Nanobody mutations at the surface of a Rothia HAD family phosphatase

A tryptophan on a strand stands out in this mostly helical site on the target, a HAD family phosphatase from Rothia. The binder is a nanobody, and residues are numbered sequentially along each chain, not by an antibody scheme. All structures and changes in binding described here are computed, not measured in the lab.

Target: MFDLHSAPAGFTPACAVFDCDGVLLDSETLWCEIQAEMFKHYRVPLTPELEASLVGISADDLATRLADLTPLAADFDGSPEAFRDSVYTTIATAEFDIIDRGVTAIEGALAVVKLLSAKIPVAVASNSGSALLTKKLTHFGYTPYLSTWVSSHDVRSGKPAPDIYREAVRRLGFTPEQALTVEDSVVGLAAATGAGTRCLVYQSEPDAATPAPLLTAGIGRFNSFTDPALLAQLDAWVGHLPDRECPAT

Starting nanobody: QLQLQESGPGLVKPSETLSLTCTVSGGSISDRKYFWGWIRQPPGKGLEWIGHIYFTGYTKYNPSLENRVTISVDTSKNQFSLKLSSVTAADTAVYYCARHPGGYRNPLYFDYRGQGTLVTVSS

The predicted pose of the binder on its target:
């Protein structure tokens, strides 16, 4: 399914910016596994109230939360700040370690990034931390086709604030209205549209629980990067452009 | 203000290990945004990226050097270091430590650099 339901007349993207998790990579299960492992490691019981509070939590915020709750803080010889940094290091190490084992590339996403990058500049904008984002994109072979990638660490406010998409588009040398963006979440859609970009929403299996903005907002939606109608539209937008040389390394 | 200062021997014999330390002042090596890198410039040639480290210990190296290079970090001293083993005359260069923001494919992109230190490999 590909539905281009409200694109501005004559829109032709000059650049593209992709979300990472849920668009380029399937990584949702891994974050839940890391959280469970960290709570066990730090001997913090995972109550229903605490579990609900973890939705959308960053590694930095998880480190702060665990450092505040863990009985192991009493065994640490150092400042509270040094202890929090040690907790963050444990979480970040776990995230790095499981990229190889449990993160998978979303089918057809790399091919779309390659196709677009041959014609227009392409970037990534993600709420992931800087080091983890760099590791994920490098490991899955995206970085040769990307001019830049913007982490939440690079801006004052991460998604849903528009800052991350504005910064990505600024680095590419265009205005937001010239950018095609791709998102899968309510938080990311708010950031992309709030920035003024033209956002396509990716949802592989939408259902009755899918939030309404993901079905109705942006300029369109699709459920597969291999959809012939999506690929035809991308070719209609950029296929006539001269080939770009490979992005500089 | 952030400052980076290289230190270590300026003369190394062939086949030995080149060892340098970078001391970071006016900022934290544990800053989540940044990687900490080593670059070098051989006489009359361009800059070459050696590698970088994140404060958690993760490293990435130039493939041409990776079998001889080790970069490490000591967060308690706000320092990171370079060891380059089995040096030859080709390793004579000005060595710089540098701070790299994430998000750029070019590993020579940095926002702060040390003054550099000449290391000569000579018998």
């Amino acid at each position: 399914m590909f539905d281009l339901h409200s694109a501005p007349a004559g829109f032709t993207p000059a650049c593209a910016v992709f979300d990472c998790d849920g668009v380029l990579l399937d990584s949702e299960t891994l974050w839940c596994e890391i959280q469970a492992e960290m709570f066990k490691h730090y001997r913090v019981p995972l109550t229903p109230e605490l579990e609900a509070s973890l939705v959308g939590i960053s590694a930095d915020d998880l480190a702060t939360r665990l450092a505040d709750l863990t009985p192991l803080a009493a065994d640490f010889d150092g400042s509270p700040e040094a202890f929090r940094d040690s907790v963050y290091t444990t979480i970040a190490t776990a995230e790095f370690d499981i990229i190889d084992r449990g993160v998978t590339a979303i089918e057809g996403a790399l091919a779309v990034v390659k196709l677009l990058s041959a014609k227009i500049p392409v970037a990534v904008a993600s709420n992931s931390g800087s080091a983890l984002l760099t590791k994920k994109l490098t490991h899955f072979g995206y970085t040769p086709y990307l001019s830049t990638w913007v982490s939440s660490h690079d801006v004052r406010s991460g998604k849903p604030a528009p800052d991350i998409y504005r910064e990505a588009v600024r680095r590419l040398g265009f205005t937001p209205e010239q950018a095609l963006t791709v998102e899968d979440s309510v938080v990311g859609l708010a950031a992309a549209t709030g920035a003024g970009t033209r956002c396509l929403v990716y949802q592989s299996e939408p259902d009755a629980a899918t939030p309404a903005p993901l079905l109705t907002a942006g300029i369109g939606r699709f459920n597969s990067f291999t959809d012939p109608a999506l690929l035809a539209q991308l070719d209609a937008w950029v296929g006539h452009l001269p080939d770009r040389e490979c992005p500089a390394t | 203000q952030l400052q980076l200062q290289e230190s270590g021997p300026g003369l190394v014999k062939p086949s030995e290990t080149l060892s340098l330390t970078c001391t970071v002042s006016g900022g934290s090596i544990s800053d989540r945004k940044y990687f900490w890198g080593w670059i070098r410039q051989p006489p009359g040639k361009g800059l070459e990226w050696i590698g970088h480290i994140y404060f958690t210990g993760y490293t990435k190296y130039n493939p041409s050097l990776e079998n001889r290079v080790t970069i490490s970090v000591d967060t308690s001293k706000n320092q990171f270091s370079l060891k380059l083993s089995s040096v030859t005359a080709a390793d004579t260069a000005v060595y710089y430590c540098a701070r790299h923001p994430g998000g750029y494919r070019n590993p020579l992109y940095f926002d702060y650099r040390g003054q550099g230190t000449l290391v000569t490999v000579s018998s």

Is K60->Y, in the binder's CDR2, predicted to help or hurt? Neither: the design fares about the same. The lysine only grazes target T138, and the tyrosine only brushes target F96 and A131. This position seems too peripheral for either a charge or a ring to contribute much, and the starting nanobody remains the best design so far.

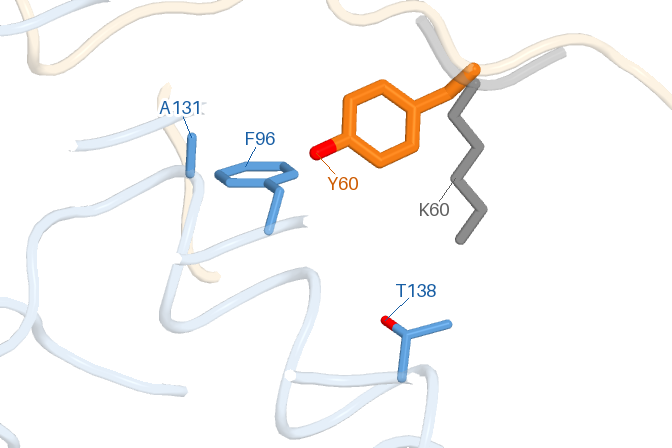
Binder K60->Y near target F96, A131 and T138, with the old side chain in gray, the new one in orange and target residues in blue. These views use one predicted model apiece and draw its polar contacts as dashes; the description keeps to bonds found in a majority of the models.

F55->Y, also in CDR2, would impair recognition of the target. True? True, predicted recognition is badly impaired. The phenylalanine rests against target Y88, whereas the tyrosine variant cannot be placed reliably on the target. The only addition is a hydroxyl, which may lack room or a hydrogen-bond partner. The binder keeps F55.

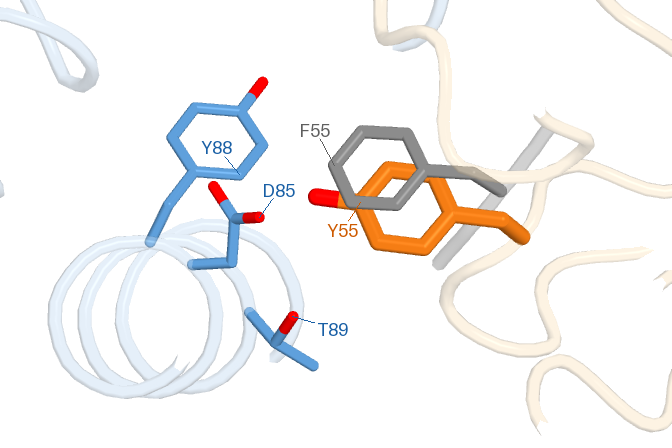
Binder F55->Y with target D85, Y88 and T89.

Does G102->E, in CDR3, disrupt the binder's association with the target? Yes, the modelled association is severely disrupted. The glycine lightly touches target S130, D154 and R171, and with glutamate no trustworthy complex emerges. A longer, acidic side chain might crowd the loop or be repelled by target D154, so the glycine stays.

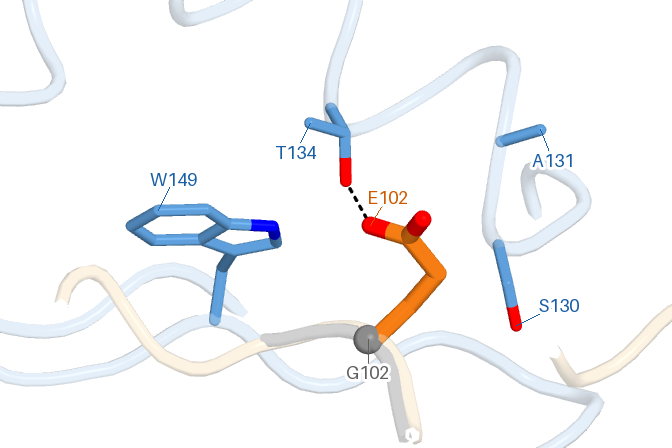
Binder G102->E with target S130, A131, T134 and W149.

Does the N106->P variant enhance binding to the target? No, it greatly reduces predicted binding. This CDR3 asparagine has no consistent contact with the target, and the variant's placement is uncertain, so contacts do not explain the result. Proline restricts the backbone and removes its amide hydrogen, which could distort the loop. The mutation is dropped.

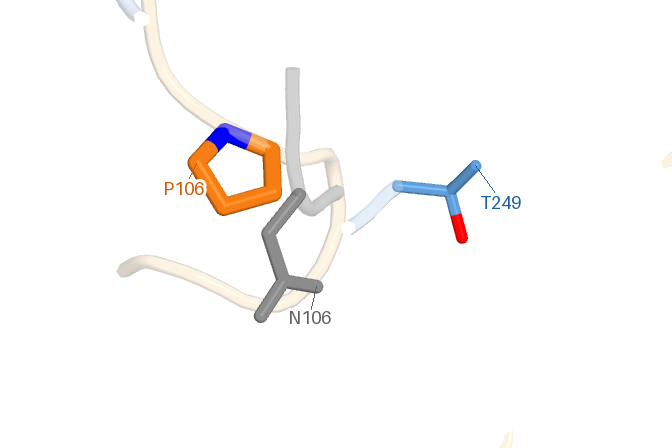
Binder N106->P, laid onto the earlier design's pose, near target T249.

If we introduce R105->P, one position earlier, should we expect the binder to improve? Yes, improvement is expected. The arginine lies against target T143, P144, W149 and P247 through T249, and hydrogen-bonds to the backbone of P247 and A248. Proline keeps only the packing on W149. Elsewhere, binder Y104 gains packing against target T148, while binder R32 loses its packing against target H153. Proline may hold CDR3 in a shape that suits the strand, outweighing arginine's reach toward a possibly mobile chain end. This becomes the best design so far.

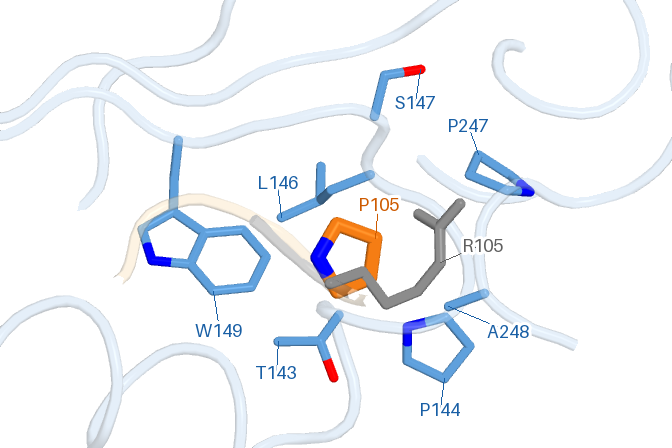
Binder R105->P with target T143, P144, W149, P247 and A248.

Is the K33->Y variant, in CDR1, an improvement over the best design so far? No, it is predicted to be a large step backward. The lysine forms a salt bridge with target D154, leans on H153 and has a backbone hydrogen bond to S130. With tyrosine, the binder finds no dependable position. Lost charge, a bulky ring or both could be responsible, and binder K33 is retained.

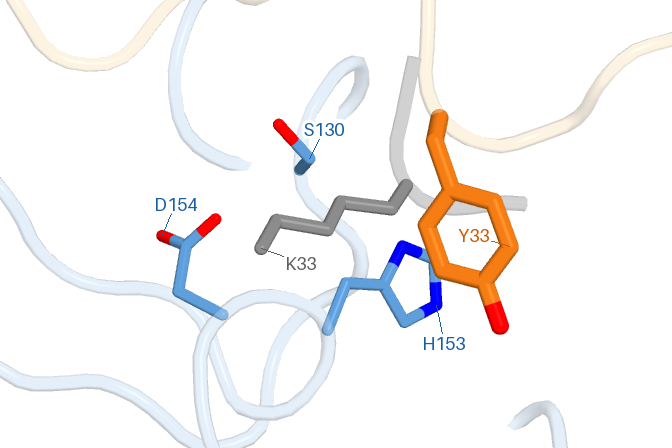
Binder K33->Y with target S130, H153 and D154.

Does G103->L, in CDR3, help or hurt? It hurts predicted binding heavily. The glycine's backbone hydrogen-bonds to target T148 and to the backbone of target W149, while the leucine variant yields no convincing arrangement. Backbone pairing brings chains close together, and a leucine probably obstructs that approach or disfavors the required loop shape. The glycine remains.

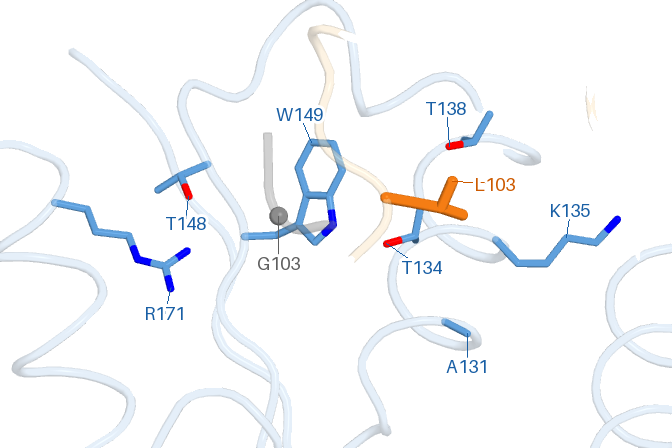
Binder G103->L, laid onto the earlier design's pose, with target T134, T138, T148, W149 and R171.

T56->V, in CDR2, would impair recognition of the target. True? Not true; recognition is predicted to improve. Both side chains sit against target T89, so the contacts alone do not show why. Valine has nearly the shape of threonine, with a methyl in place of the hydroxyl, and may cost less to bury against this helix. The best design so far now carries T56->V + R105->P.

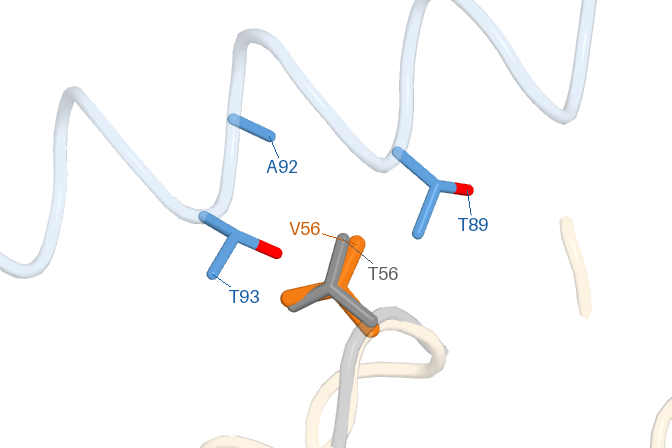
Binder T56->V with target T89, A92 and T93.

Does P105->I disrupt association with the target? Yes, the computed association suffers greatly. The CDR3 proline rests on target W149, but the isoleucine variant has no well-defined binding mode. Isoleucine is also nonpolar, which suggests that proline's compact ring or backbone constraint matters more here than hydrophobicity alone. The proline is kept.

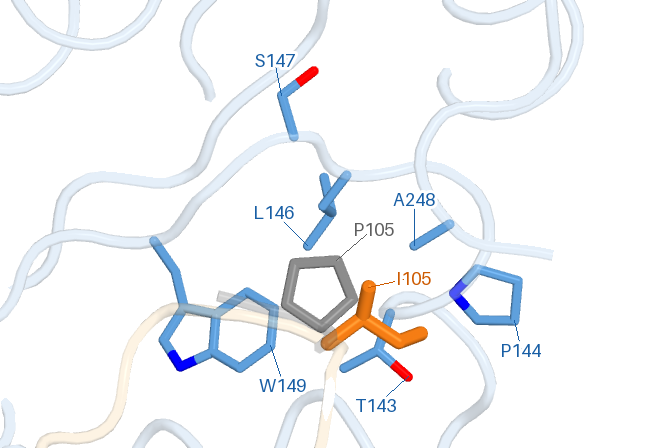
Binder P105->I with target T143, P144, L146, S147, W149 and A248.

Does the R32->Q variant, in CDR1, enhance binding? No, it reduces predicted binding. The arginine forms salt bridges with target D60 and D85 and lies against Y88. Neutral glutamine keeps the packing but loses the salt bridges, and the hydrogen bond from binder Y54 to target Y88 also disappears. This acidic patch appears to favor a long, positive side chain, and the binder keeps R32.

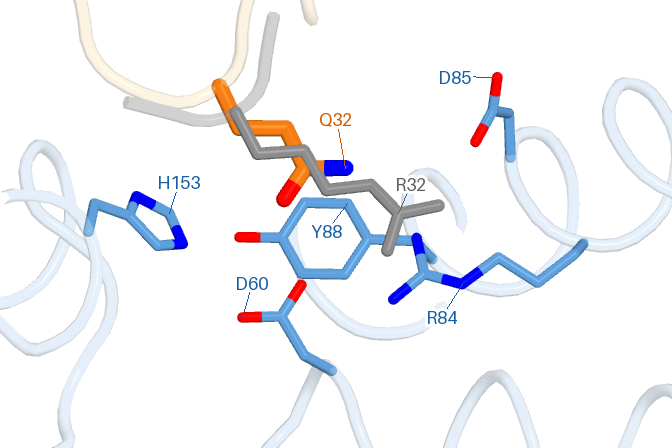
Binder R32->Q with target D60, R84, D85, Y88 and H153.

If we introduce P105->R, restoring the starting residue, should we expect an improvement? No, expect a steep decline. The proline's contact with target W149 gives way to arginine packing against target P247, and binder Y104 no longer rests on target T148. The arginine does not regain the broad contacts it has in the starting nanobody. This fits the idea that proline organizes the loop, and it stays in place.

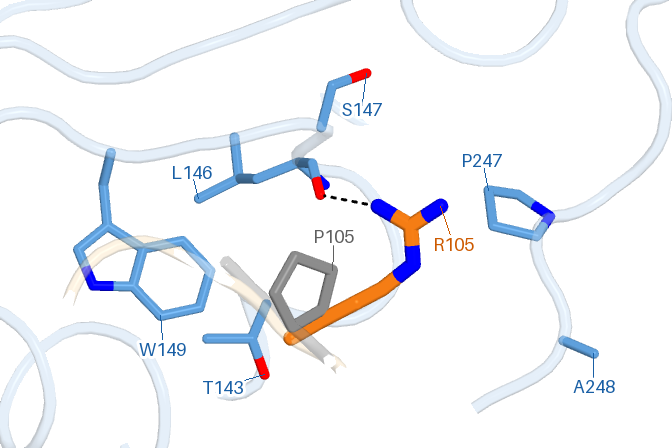
Binder P105->R with target T143, L146, S147, W149, P247 and A248.

Is the P101->V variant, also in CDR3, better than the best design so far? No, it is a predicted step backward. The proline's backbone hydrogen-bonds to target S130, whereas valine makes no lasting contact. Binder K33 also loses its backbone hydrogen bond to target S130 and its salt bridge with D154. The proline may therefore help position both CDR3 and CDR1, and the mutation is set aside.

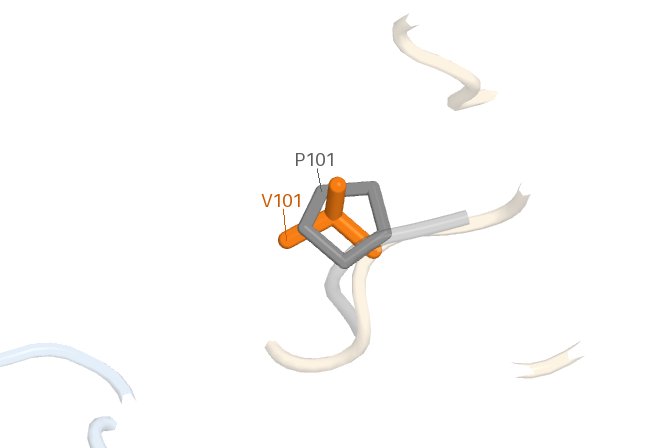
Binder P101->V, with no target residue close enough to be drawn.

Does K33->N help or hurt? It hurts, with a large fall in predicted binding. Like the lysine, the asparagine packs against target H153, and it adds a hydrogen bond there. However, the salt bridge with target D154 and the backbone hydrogen bond to S130 are gone. Together with the tyrosine result, this suggests that a long, flexible, positive side chain suits the position. The lysine stays.

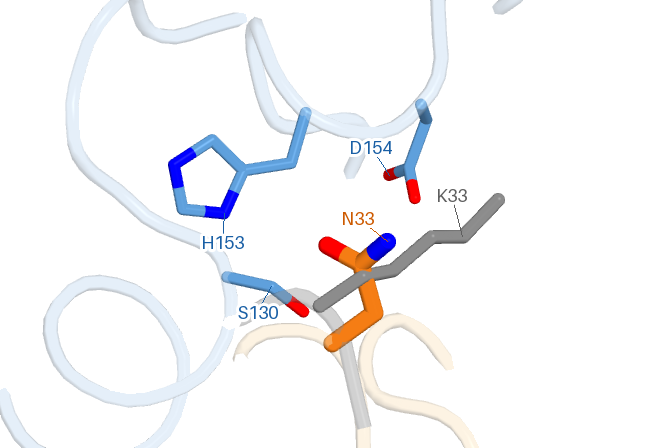
Binder K33->N with target S130, H153 and D154.

F35->L, in CDR1, would impair recognition of the target. True? Not true; predicted recognition improves greatly. Leucine packs against target A131 and T134, just as phenylalanine does. Binder K33 even loses its backbone hydrogen bond to target S130 and its salt bridge with D154, so the contacts do not account for the gain. A smaller aliphatic side chain may simply fit this helix better. The mutation is carried forward.

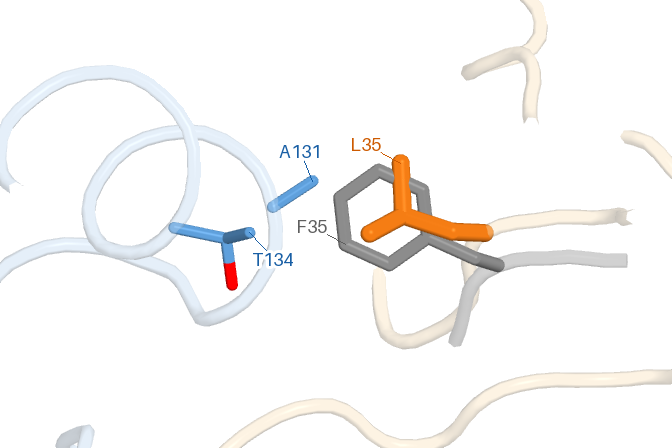
Binder F35->L with target A131 and T134.

The best design overall is F35->L + T56->V + R105->P. It is predicted to bind far better than the starting nanobody, and its interface is modelled with confidence.

Final nanobody: QLQLQESGPGLVKPSETLSLTCTVSGGSISDRKYLWGWIRQPPGKGLEWIGHIYFVGYTKYNPSLENRVTISVDTSKNQFSLKLSSVTAADTAVYYCARHPGGYPNPLYFDYRGQGTLVTVSS

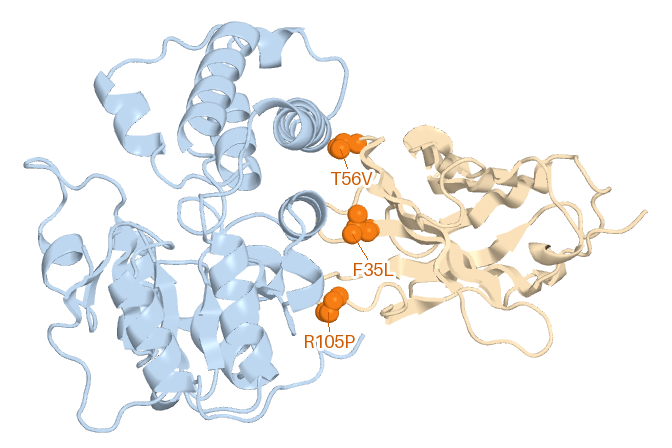
The whole final complex, with the target in pale blue, the binder in pale orange and the side chains that differ from the start as orange spheres.

Against the target's helices, the predictions favor well-fitted nonpolar side chains: leucine at binder position 35 on target A131 and T134, phenylalanine at 55 on target Y88, and valine over threonine at 56. Binder Y54 and Y58 extend this surface onto target F96, though no alternatives are tried there.

The predictions also favor arginine at binder position 32, paired with target D60 and D85, and lysine at 33, against target H153. That lysine's salt bridge is absent from the final design, so its value may lie partly in shape or overall charge.

Around target T148 and W149, the favored CDR3 seems to depend on backbone shape, with prolines at binder positions 101 and 105, glycines at 102 and 103, and Y104 resting on target T148. The changes to avoid, by these predictions, are large side chains in place of those glycines, replacement of either proline, a proline at binder position 106, a hydroxyl on binder F55, and neutral substitutes for binder R32 or K33.